The target is an integrase DNA-binding domain-containing protein from an unclassified Pseudovibrio.

Target sequence: MATRLTNSDLKNFKYEGKRIRLSDSVEEGLLVTVGAKTKTFSVYVKVAGQRLYETLGYFPELSVDEAREKVRKMKKTLCAKG

Starting antibody Fv, numbered sequentially along each chain: VH: QVQLQESGPGLVKPSETLSLTCTVSGGSISTFLTEWGWIRQPPGKGLEWIGSIDFNGKTDYNPSLKSRVTISVDTSKNQFSLKMNSMTAADTAVYYCARDGIHFIEGRRLILTDSFGYWGQGTLVTVSS VL: QSALTQPPSVSGAPGQRVAISCTGSSANIGGGYPVHWYQQLPRTAPKLLIYGGNKRPSGVPDRFSGSQSGTSASLVITGLQPEDEADYFCQSYDSSLKSLVFGTGTKVTVL

The predicted pose of the binder on its target:
């Protein structure tokens, strides 16, 4: 289920022994994976019959808004290619 | 080894709803980045994609069928299902469930192809009065 | 109406080369959408034979090769074997139909 990601929620999110994956409700395709040591932003998108997955970076080095911007730029590039 | 098996009625009356279930074994239907599809083949003819559902539960449908098709997942039973309303004789076909097959790396990206690498054996559905 | 057209049949003697065309348009193959190929033996489910235009899944013999260029794709079988007698289907995405599409199918007969 998608939820609105916030920097505050990610900062305070506690790992409870199992990886948790969250989908952003604001920027479709943005994911964050919360593991024992890292909170990793990634993107999963389906554009014109192509599905792709790419790791974007880590929280807090990359903020939620910065991760959203990376996804928007990638989507724009994918639409331009076809 | 992931295996898929279709189940459901082999005979459906015109105007009624087809309901099929695909049971997945040897792997989880919720596996990250996977996509699960329904494809049909009228006897002696070609293949037609009906629709797919991904690991997030997001559906994508053949627009020519979209108005009468619903694909859903039951994670507790490790199954996904097809419902198709308003069946006609033209819908008589072998119905396959399938999982996406193969991905490859392109630079830093993982490209998840829209191919189907795992198929059930298929189930014939006949629409007849 | 099929967005991807294949010859209804092709034939060859054992050991020969056969090629199966898959003709599309700018809305599918010509738009850069990859082509996949399936082999369907009699009374069985399709089997993925080529993906991403030219890549073989593990277990598919190297006598099967694929290519795509412009608005068309080709599956080539070299060293044709009796067990290659089957129906073959191409698949791509069509941006006008907003759908995955399969080709019309080709029956390969081994003489």
């Amino acid at each position: 289920m998608a939820t609105r990601l916030t920097n505050s929620d990610l900062k305070n999110f506690k790992y409870e022994g199992k990886r948790i994956r969250l989908s952003d409700s604001v920027e479709e395709g943005l994911l964050v994976t919360v593991g024992a040591k890292t909170k990793t932003f990634s993107v999963y998108v389906k554009v014109a019959g192509q599905r792709l997955y790419e790791t974007l970076g880590y929280f807090p080095e990359l903020s939620v808004d910065e991760a959203r911007e990376k996804v928007r730029k990638m989507k724009k590039t994918l639409c331009a290619k076809g | 080894q992931v295996q898929l098996q279709e189940s459901g009625p082999g005979l459906v009356k015109p105007s009624e709803t087809l309901s099929l279930t695909c049971t997945v074994s040897g792997g989880s239907i919720s596996t990250f980045l996977t996509e699960w599809g329904w494809i049909r083949q009228p006897p002696g003819k070609g293949l037609e994609w009906i629709g797919s559902i991904d690991f997030n539960g997001k559906t994508d449908y053949n627009p020519s069928l979209k108005s009468r098709v619903t694909i859903s997942v039951d994670t507790s039973k490790n199954q996904f299902s097809l419902k198709m309303n308003s069946m006609t004789a033209a819908d008589t076909a072998v119905y396959y469930c399938a999982r996406d097959g193969i991905h490859f790396i392109e630079g830093r990206r993982l490209i998840l192809t829209d191919s189907f690498g795992y198929w059930g054996q298929g189930t014939l559905v006949t629409v007849s009065s | 109406q099929s967005a991807l057209t294949q010859p209804p049949s092709v034939s060859g003697a054992p050991g020969q080369r056969v090629a199966i065309s898959c003709t599309g348009s700018s809305a599918n193959i010509g738009g850069g959408y990859p082509v996949h190929w399936y082999q369907q033996l009699p009374r069985t489910a399709p089997k993925l034979l080529i993906y991403g235009g030219n890549k073989r899944p593990s277990g598919v013999p190297d006598r099967f090769s694929g290519s795509q260029s412009g608005t068309s794709a080709s599956l080539v079988i070299t060293g044709l074997q009796p067990e290659d007698e089957a129906d073959y289907f191409c698949q791509s995405y069509d941006s006008s139909l907003k759908s995955l599409v399969f080709g019309t199918g080709t029956k390969v007969t081994v003489l």

All structures and effects on binding are computational predictions, not measurements.

Judged against the starting design, the VH R108K/VL P34I/VL Y93E mutant has a firmer predicted hold on the target and becomes the incumbent, the best design so far. In CDR-H3, VH K108 packs against target E54, where arginine formed a salt bridge. VL I34 rests on target Q50, which proline only grazed. VL E93 gives up packing on target A48 and G49 to pair with target K46, while VH E35 and D60 lose their bridges to that lysine and VH L112 leaves target Y44. The gain cannot be assigned to any one mutation.

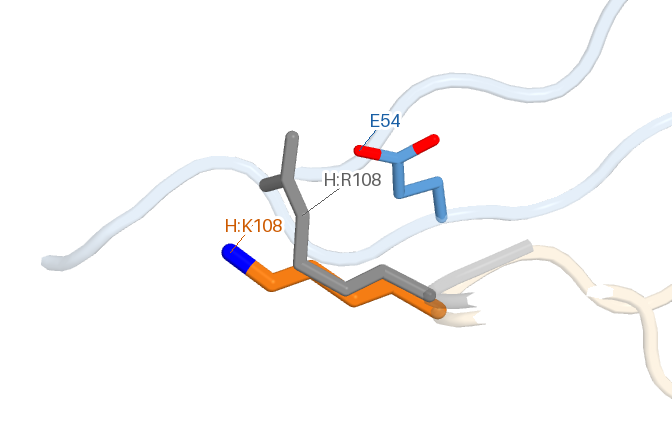
VH R108K beside target E54, with the old side chain gray, the new one orange and target residues blue. In every panel, a dashed line is a polar contact in that particular model; a bond that most other predictions lack is treated as absent in the text.

VH L33G sharply reduces predicted affinity. Glycine keeps this CDR-H1 position's backbone hydrogen bond to target R51 but cannot replace the leucine's packing against target Y44 and Y53. VH F32 picks up Y44, and VH K58 loses its salt bridge to target E28. The aromatic pair probably needs a nonpolar side chain against it.

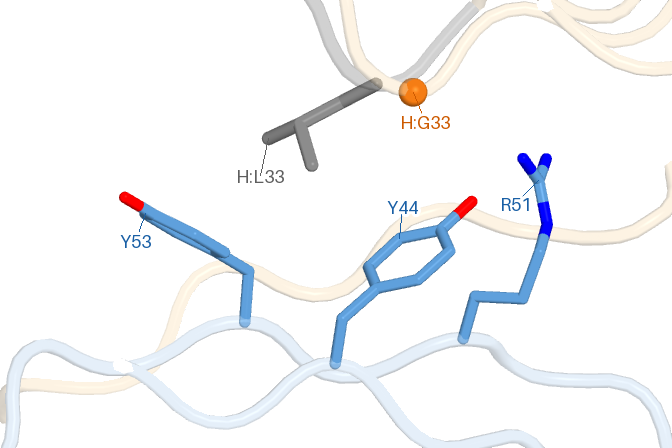
VH L33G with target Y44, R51 and Y53.

The VH I105Y mutant is predicted to bind more strongly than the incumbent and replaces it. Neither residue at this CDR-H3 position touches the target steadily. Elsewhere, VH R109 gains packing on target M74, and the bridge from VH K58 to target E28 is lost. The benefit may be indirect, through loop conformation.

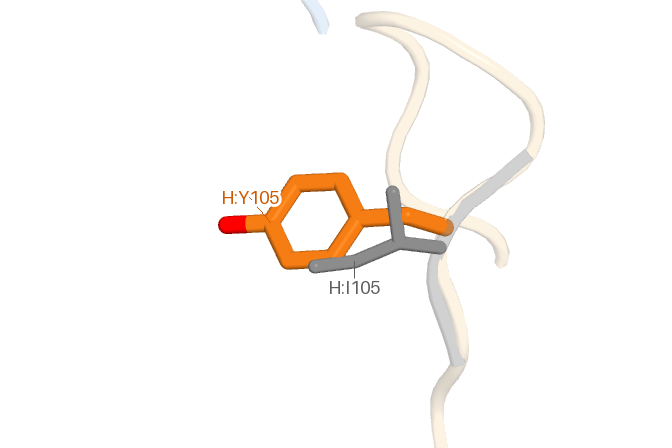
VH I105Y, with no target residue close enough to be drawn.

Relative to the incumbent, VH L112T loosens the modelled hold. Threonine preserves this CDR-H3 position's main-chain hydrogen bond with target R51 but no longer packs against that residue. VH L33 also loses its hydrogen bond to R51, although VH R109 gains packing on target E54. A shorter, more polar side chain seems to cover this surface less well.

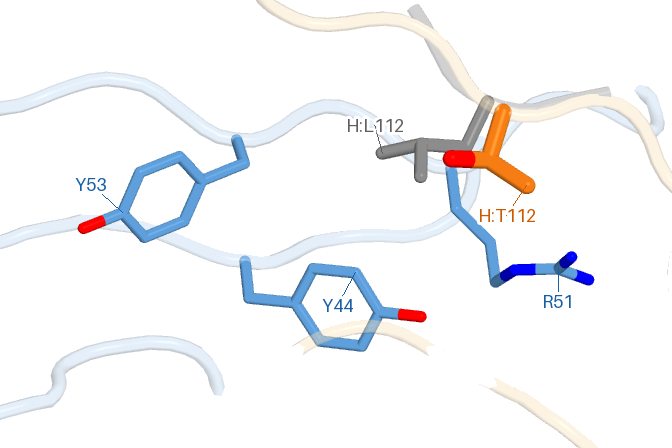
VH L112T with target Y44, R51 and Y53.

VH F55Y is about neutral for predicted affinity and is not kept. Either ring at this CDR-H2 position packs on target Y44, and the added hydroxyl finds no new partner.

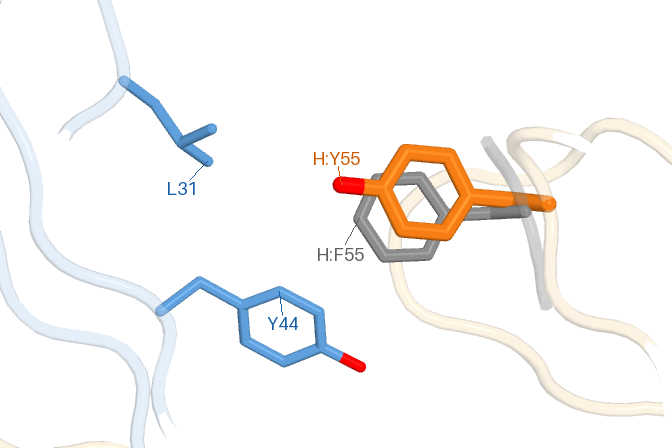
VH F55Y with target L31 and Y44.

VH I102P/F104Y is expected to bind more strongly and becomes the incumbent. Neither CDR-H3 position makes steady target contact before or after. Packing is gained between VH F32 and target L31 and between VH L112 and target Y44. It is lost between VH R109 and target M74 and between VH I111 and target L52, and VH L33 loses its hydrogen bond to target R51. Proline may restrain the loop favorably, but its effect is not separated from the tyrosine's.

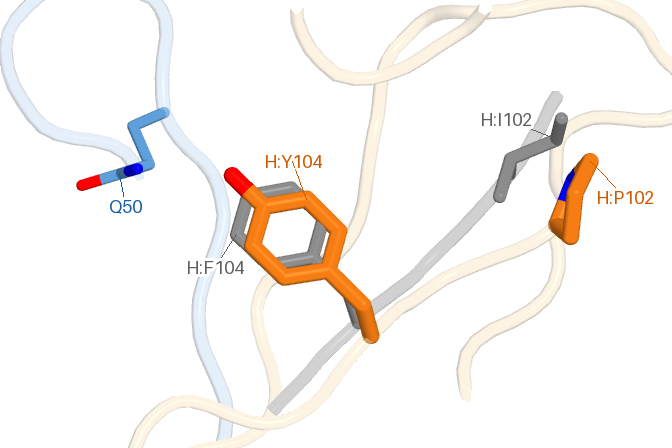
VH I102P/F104Y with target Q50.

With VH L110P/L112E, the predicted hold is far looser, and no reliable bound arrangement emerges. In the incumbent, VH L110 packs on target Y53, VH L112 packs on target Y44, R51 and L52, and their main chains hydrogen-bond to those of Y53 and R51, respectively. Proline lacks the amide hydrogen often needed for such strand pairing, and glutamate brings charge to a packing site. Either could be responsible.

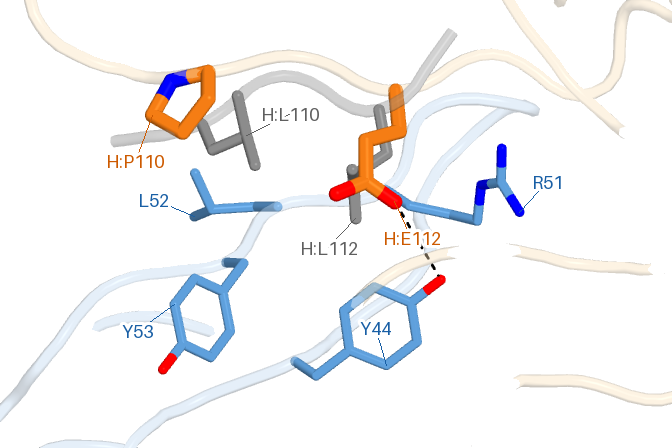
VH L110P/L112E with target Y44, R51, L52 and Y53.

VH L33F greatly lowers computed affinity. Phenylalanine packs on target Y44 and Y53 just as leucine does, so the contacts do not explain the loss. Together with the glycine mutant, it suggests that the site favors leucine's size and shape.

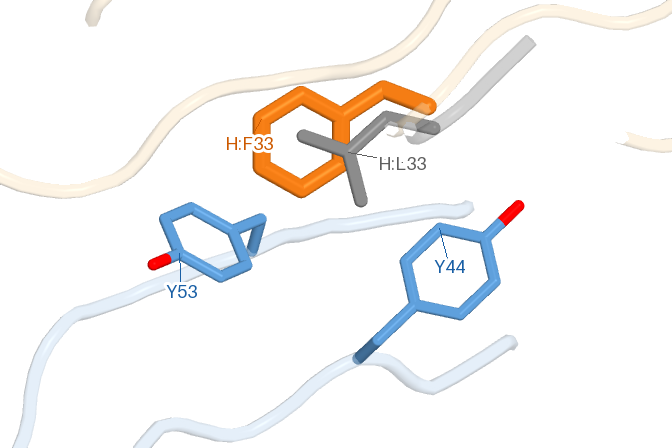
VH L33F with target Y44 and Y53.

The VH H103P/K108R/D114N mutant is predicted to bind about as strongly as the incumbent, which stays. Proline removes a glancing contact with target R51, and the restored arginine packs on target E54, which lysine by now only brushes. VH N114 trades the aspartate's salt bridges with target K46 and R51 for packing and a hydrogen bond at the backbone of target G49. VH L33 regains its bond to R51 and VH I111 its packing on target L52, while VH L112 leaves target Y44 and L52. These gains and losses may cancel.

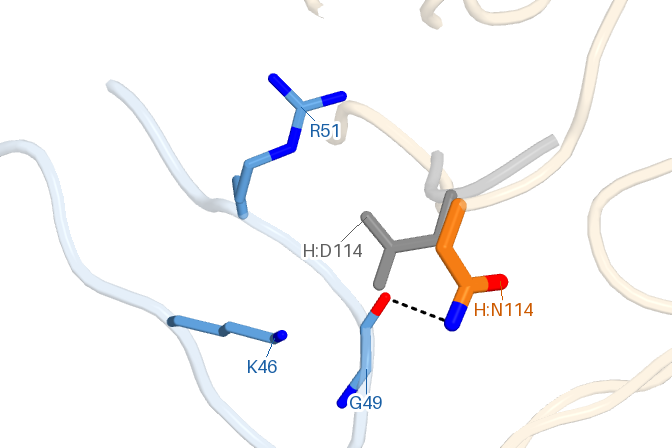
VH D114N with target K46, G49 and R51.

Against the incumbent, VH F32Q/L112Y has a much looser modelled hold. In CDR-H1, glutamine offers a hydrogen bond to target R21 in place of ring packing on target R21, L31 and Y53. VH Y112 keeps its contacts with target R51 but loses target Y44 and L52. New packing of VH I111 on L52 and VL I34 on target Q50 apparently fails to make up for the nonpolar contact lost at both sites.

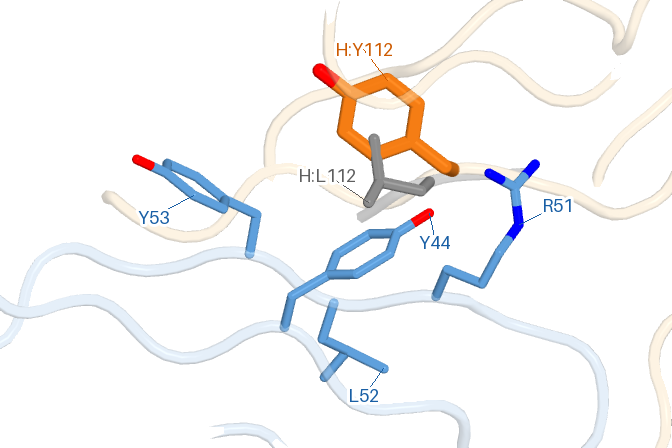
VH L112Y with target Y44, R51, L52 and Y53.

VH D100Q/R109A markedly reduces predicted affinity. Both mutations remove CDR-H3 salt bridges: glutamine only skims target R51, and alanine still packs on target L52 but cannot pair with target E54. VH L112 leaves L52, while VH Y104, I111 and D114 gain contacts with target Q50, L52 and G49, respectively. Lost charge pairing is the likely cause, though the share of each bridge is unknown.

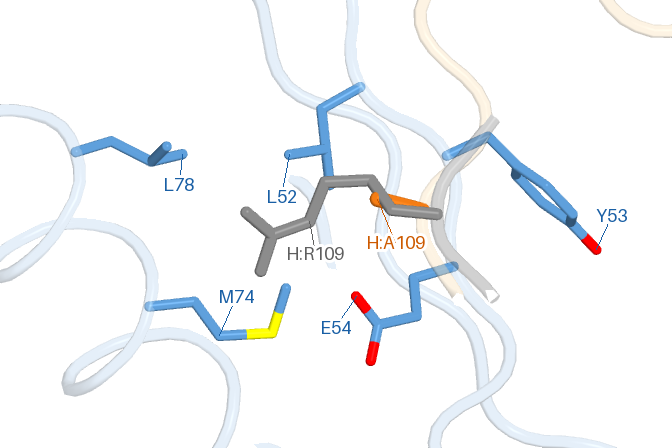
VH R109A with target L52, Y53, E54, M74 and L78.

The VH E35I/L112D mutant is expected to bind far more weakly. VH I35 packs on target R51 without the glutamate's salt bridge, and VH D112 keeps only the main-chain bond to it. R51 also loses its bridge to VH D100 and its hydrogen bond with VH T113. VH Y104 and VL I34 gain target Q50, and VH I111 gains target L52. The acid at VH 112 evidently does not replace the one removed at VH 35.

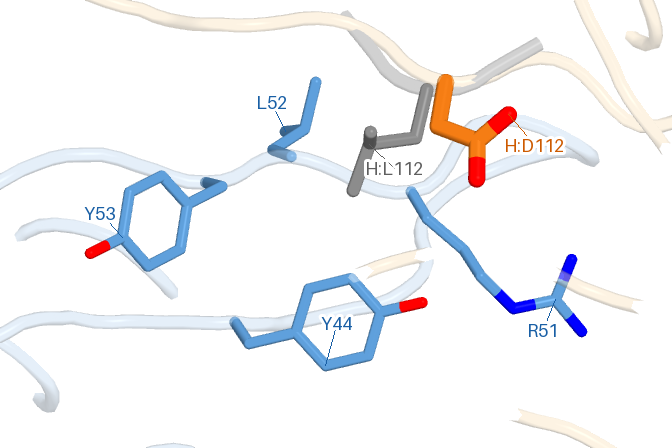
VH L112D with target Y44, R51, L52 and Y53.

VH F55I leaves the predicted hold far looser, with no dependable binding geometry. Since tyrosine is tolerated here, contact with target Y44 appears to need a flat aromatic ring, for which a branched aliphatic side chain is a poor substitute.

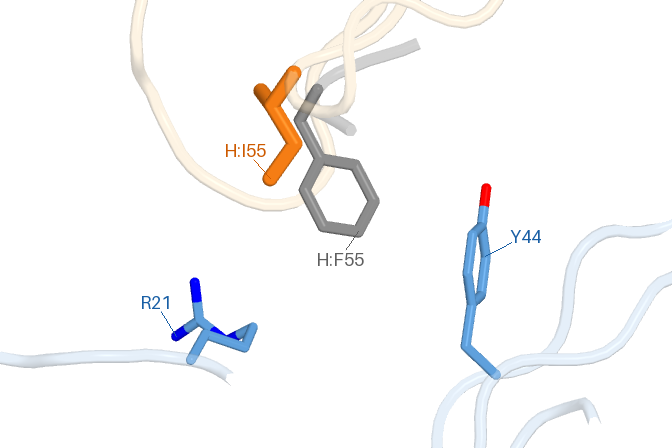
VH F55I with target R21 and Y44.

VH I111L has little effect on computed affinity and is not adopted. Both isomers pack on target Q50, suggesting some freedom of shape here, although VL Y33 loses its packing on target A48.

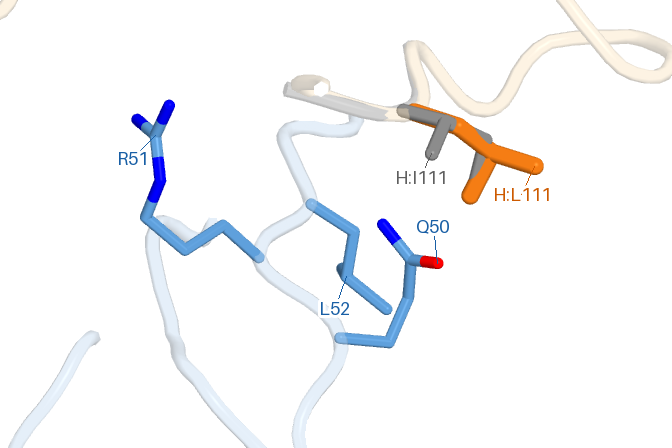
VH I111L with target Q50, R51 and L52.

With VH L112Y alone, predicted binding is much weaker than the incumbent's. Tyrosine again retains target R51 but loses target Y44 and L52, despite new contacts from VH Y104 and VL I34 to target Q50 and from VH I111 to L52. The ring probably fits the leucine's site poorly. This mutation could account for the earlier VH F32Q/L112Y result, leaving the cost of F32Q unresolved.

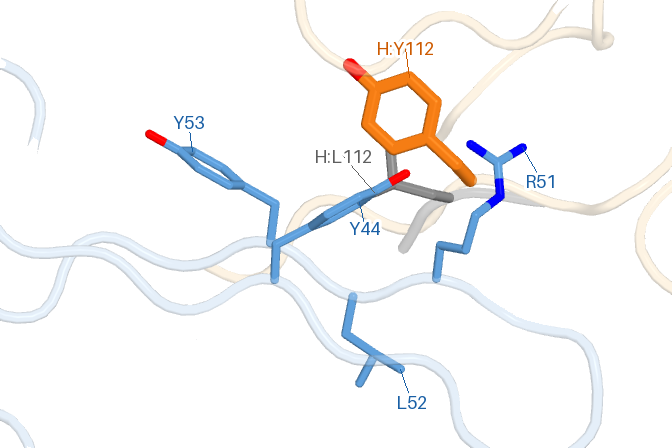
VH L112Y with target Y44, R51, L52 and Y53.

The best design carries VH I102P/F104Y/I105Y/R108K and VL P34I/Y93E. Its interface is confidently modelled, and it is predicted to bind far more strongly than the starting design.

Final sequence: VH: QVQLQESGPGLVKPSETLSLTCTVSGGSISTFLTEWGWIRQPPGKGLEWIGSIDFNGKTDYNPSLKSRVTISVDTSKNQFSLKMNSMTAADTAVYYCARDGPHYYEGKRLILTDSFGYWGQGTLVTVSS VL: QSALTQPPSVSGAPGQRVAISCTGSSANIGGGYIVHWYQQLPRTAPKLLIYGGNKRPSGVPDRFSGSQSGTSASLVITGLQPEDEADYFCQSEDSSLKSLVFGTGTKVTVL

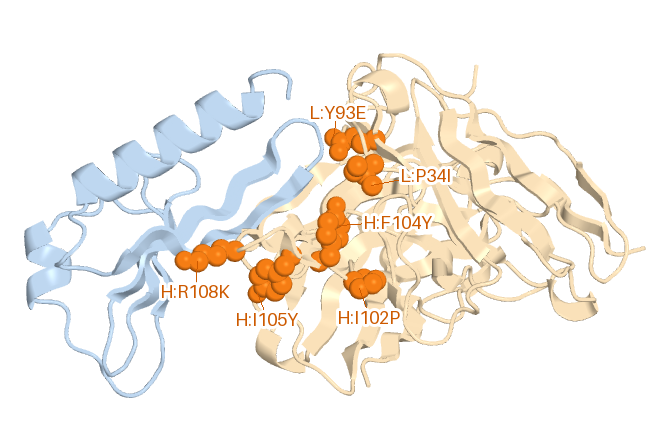
The final complex, with the target pale blue, the binder pale orange and side chains that differ from the start as orange spheres.

The predictions favor a binder that pairs its CDR-H3 main chain with the target strand at R51 and Y53 and covers the neighboring Y44, L52 and Y53 with well-fitted nonpolar side chains. The clearest preferences are leucine at VH 33 and 112 and an aromatic ring at VH 55, while VH 111 accepts isoleucine or leucine. VH F32 and L110 add packing on target Y53, though neither is tested alone.

Around this core, the favored design matches charges: VH E35, D100 and D114 meet target R51, VH D114 and VL E93 meet target K46, and VH R109 and K58 meet target E54 and E28, respectively. The bridges from VH D114 appear replaceable, at least alongside other mutations. Tyrosine at VH 105 and the VH P102/Y104 pair are favored without steady target contact. The predictions argue against glycine or phenylalanine at VH 33, isoleucine at VH 55, and threonine or tyrosine at VH 112. On evidence from combined mutants only, they also disfavor acids at VH 112, proline at VH 110 and removal of the charges at VH 35, 100 and 109.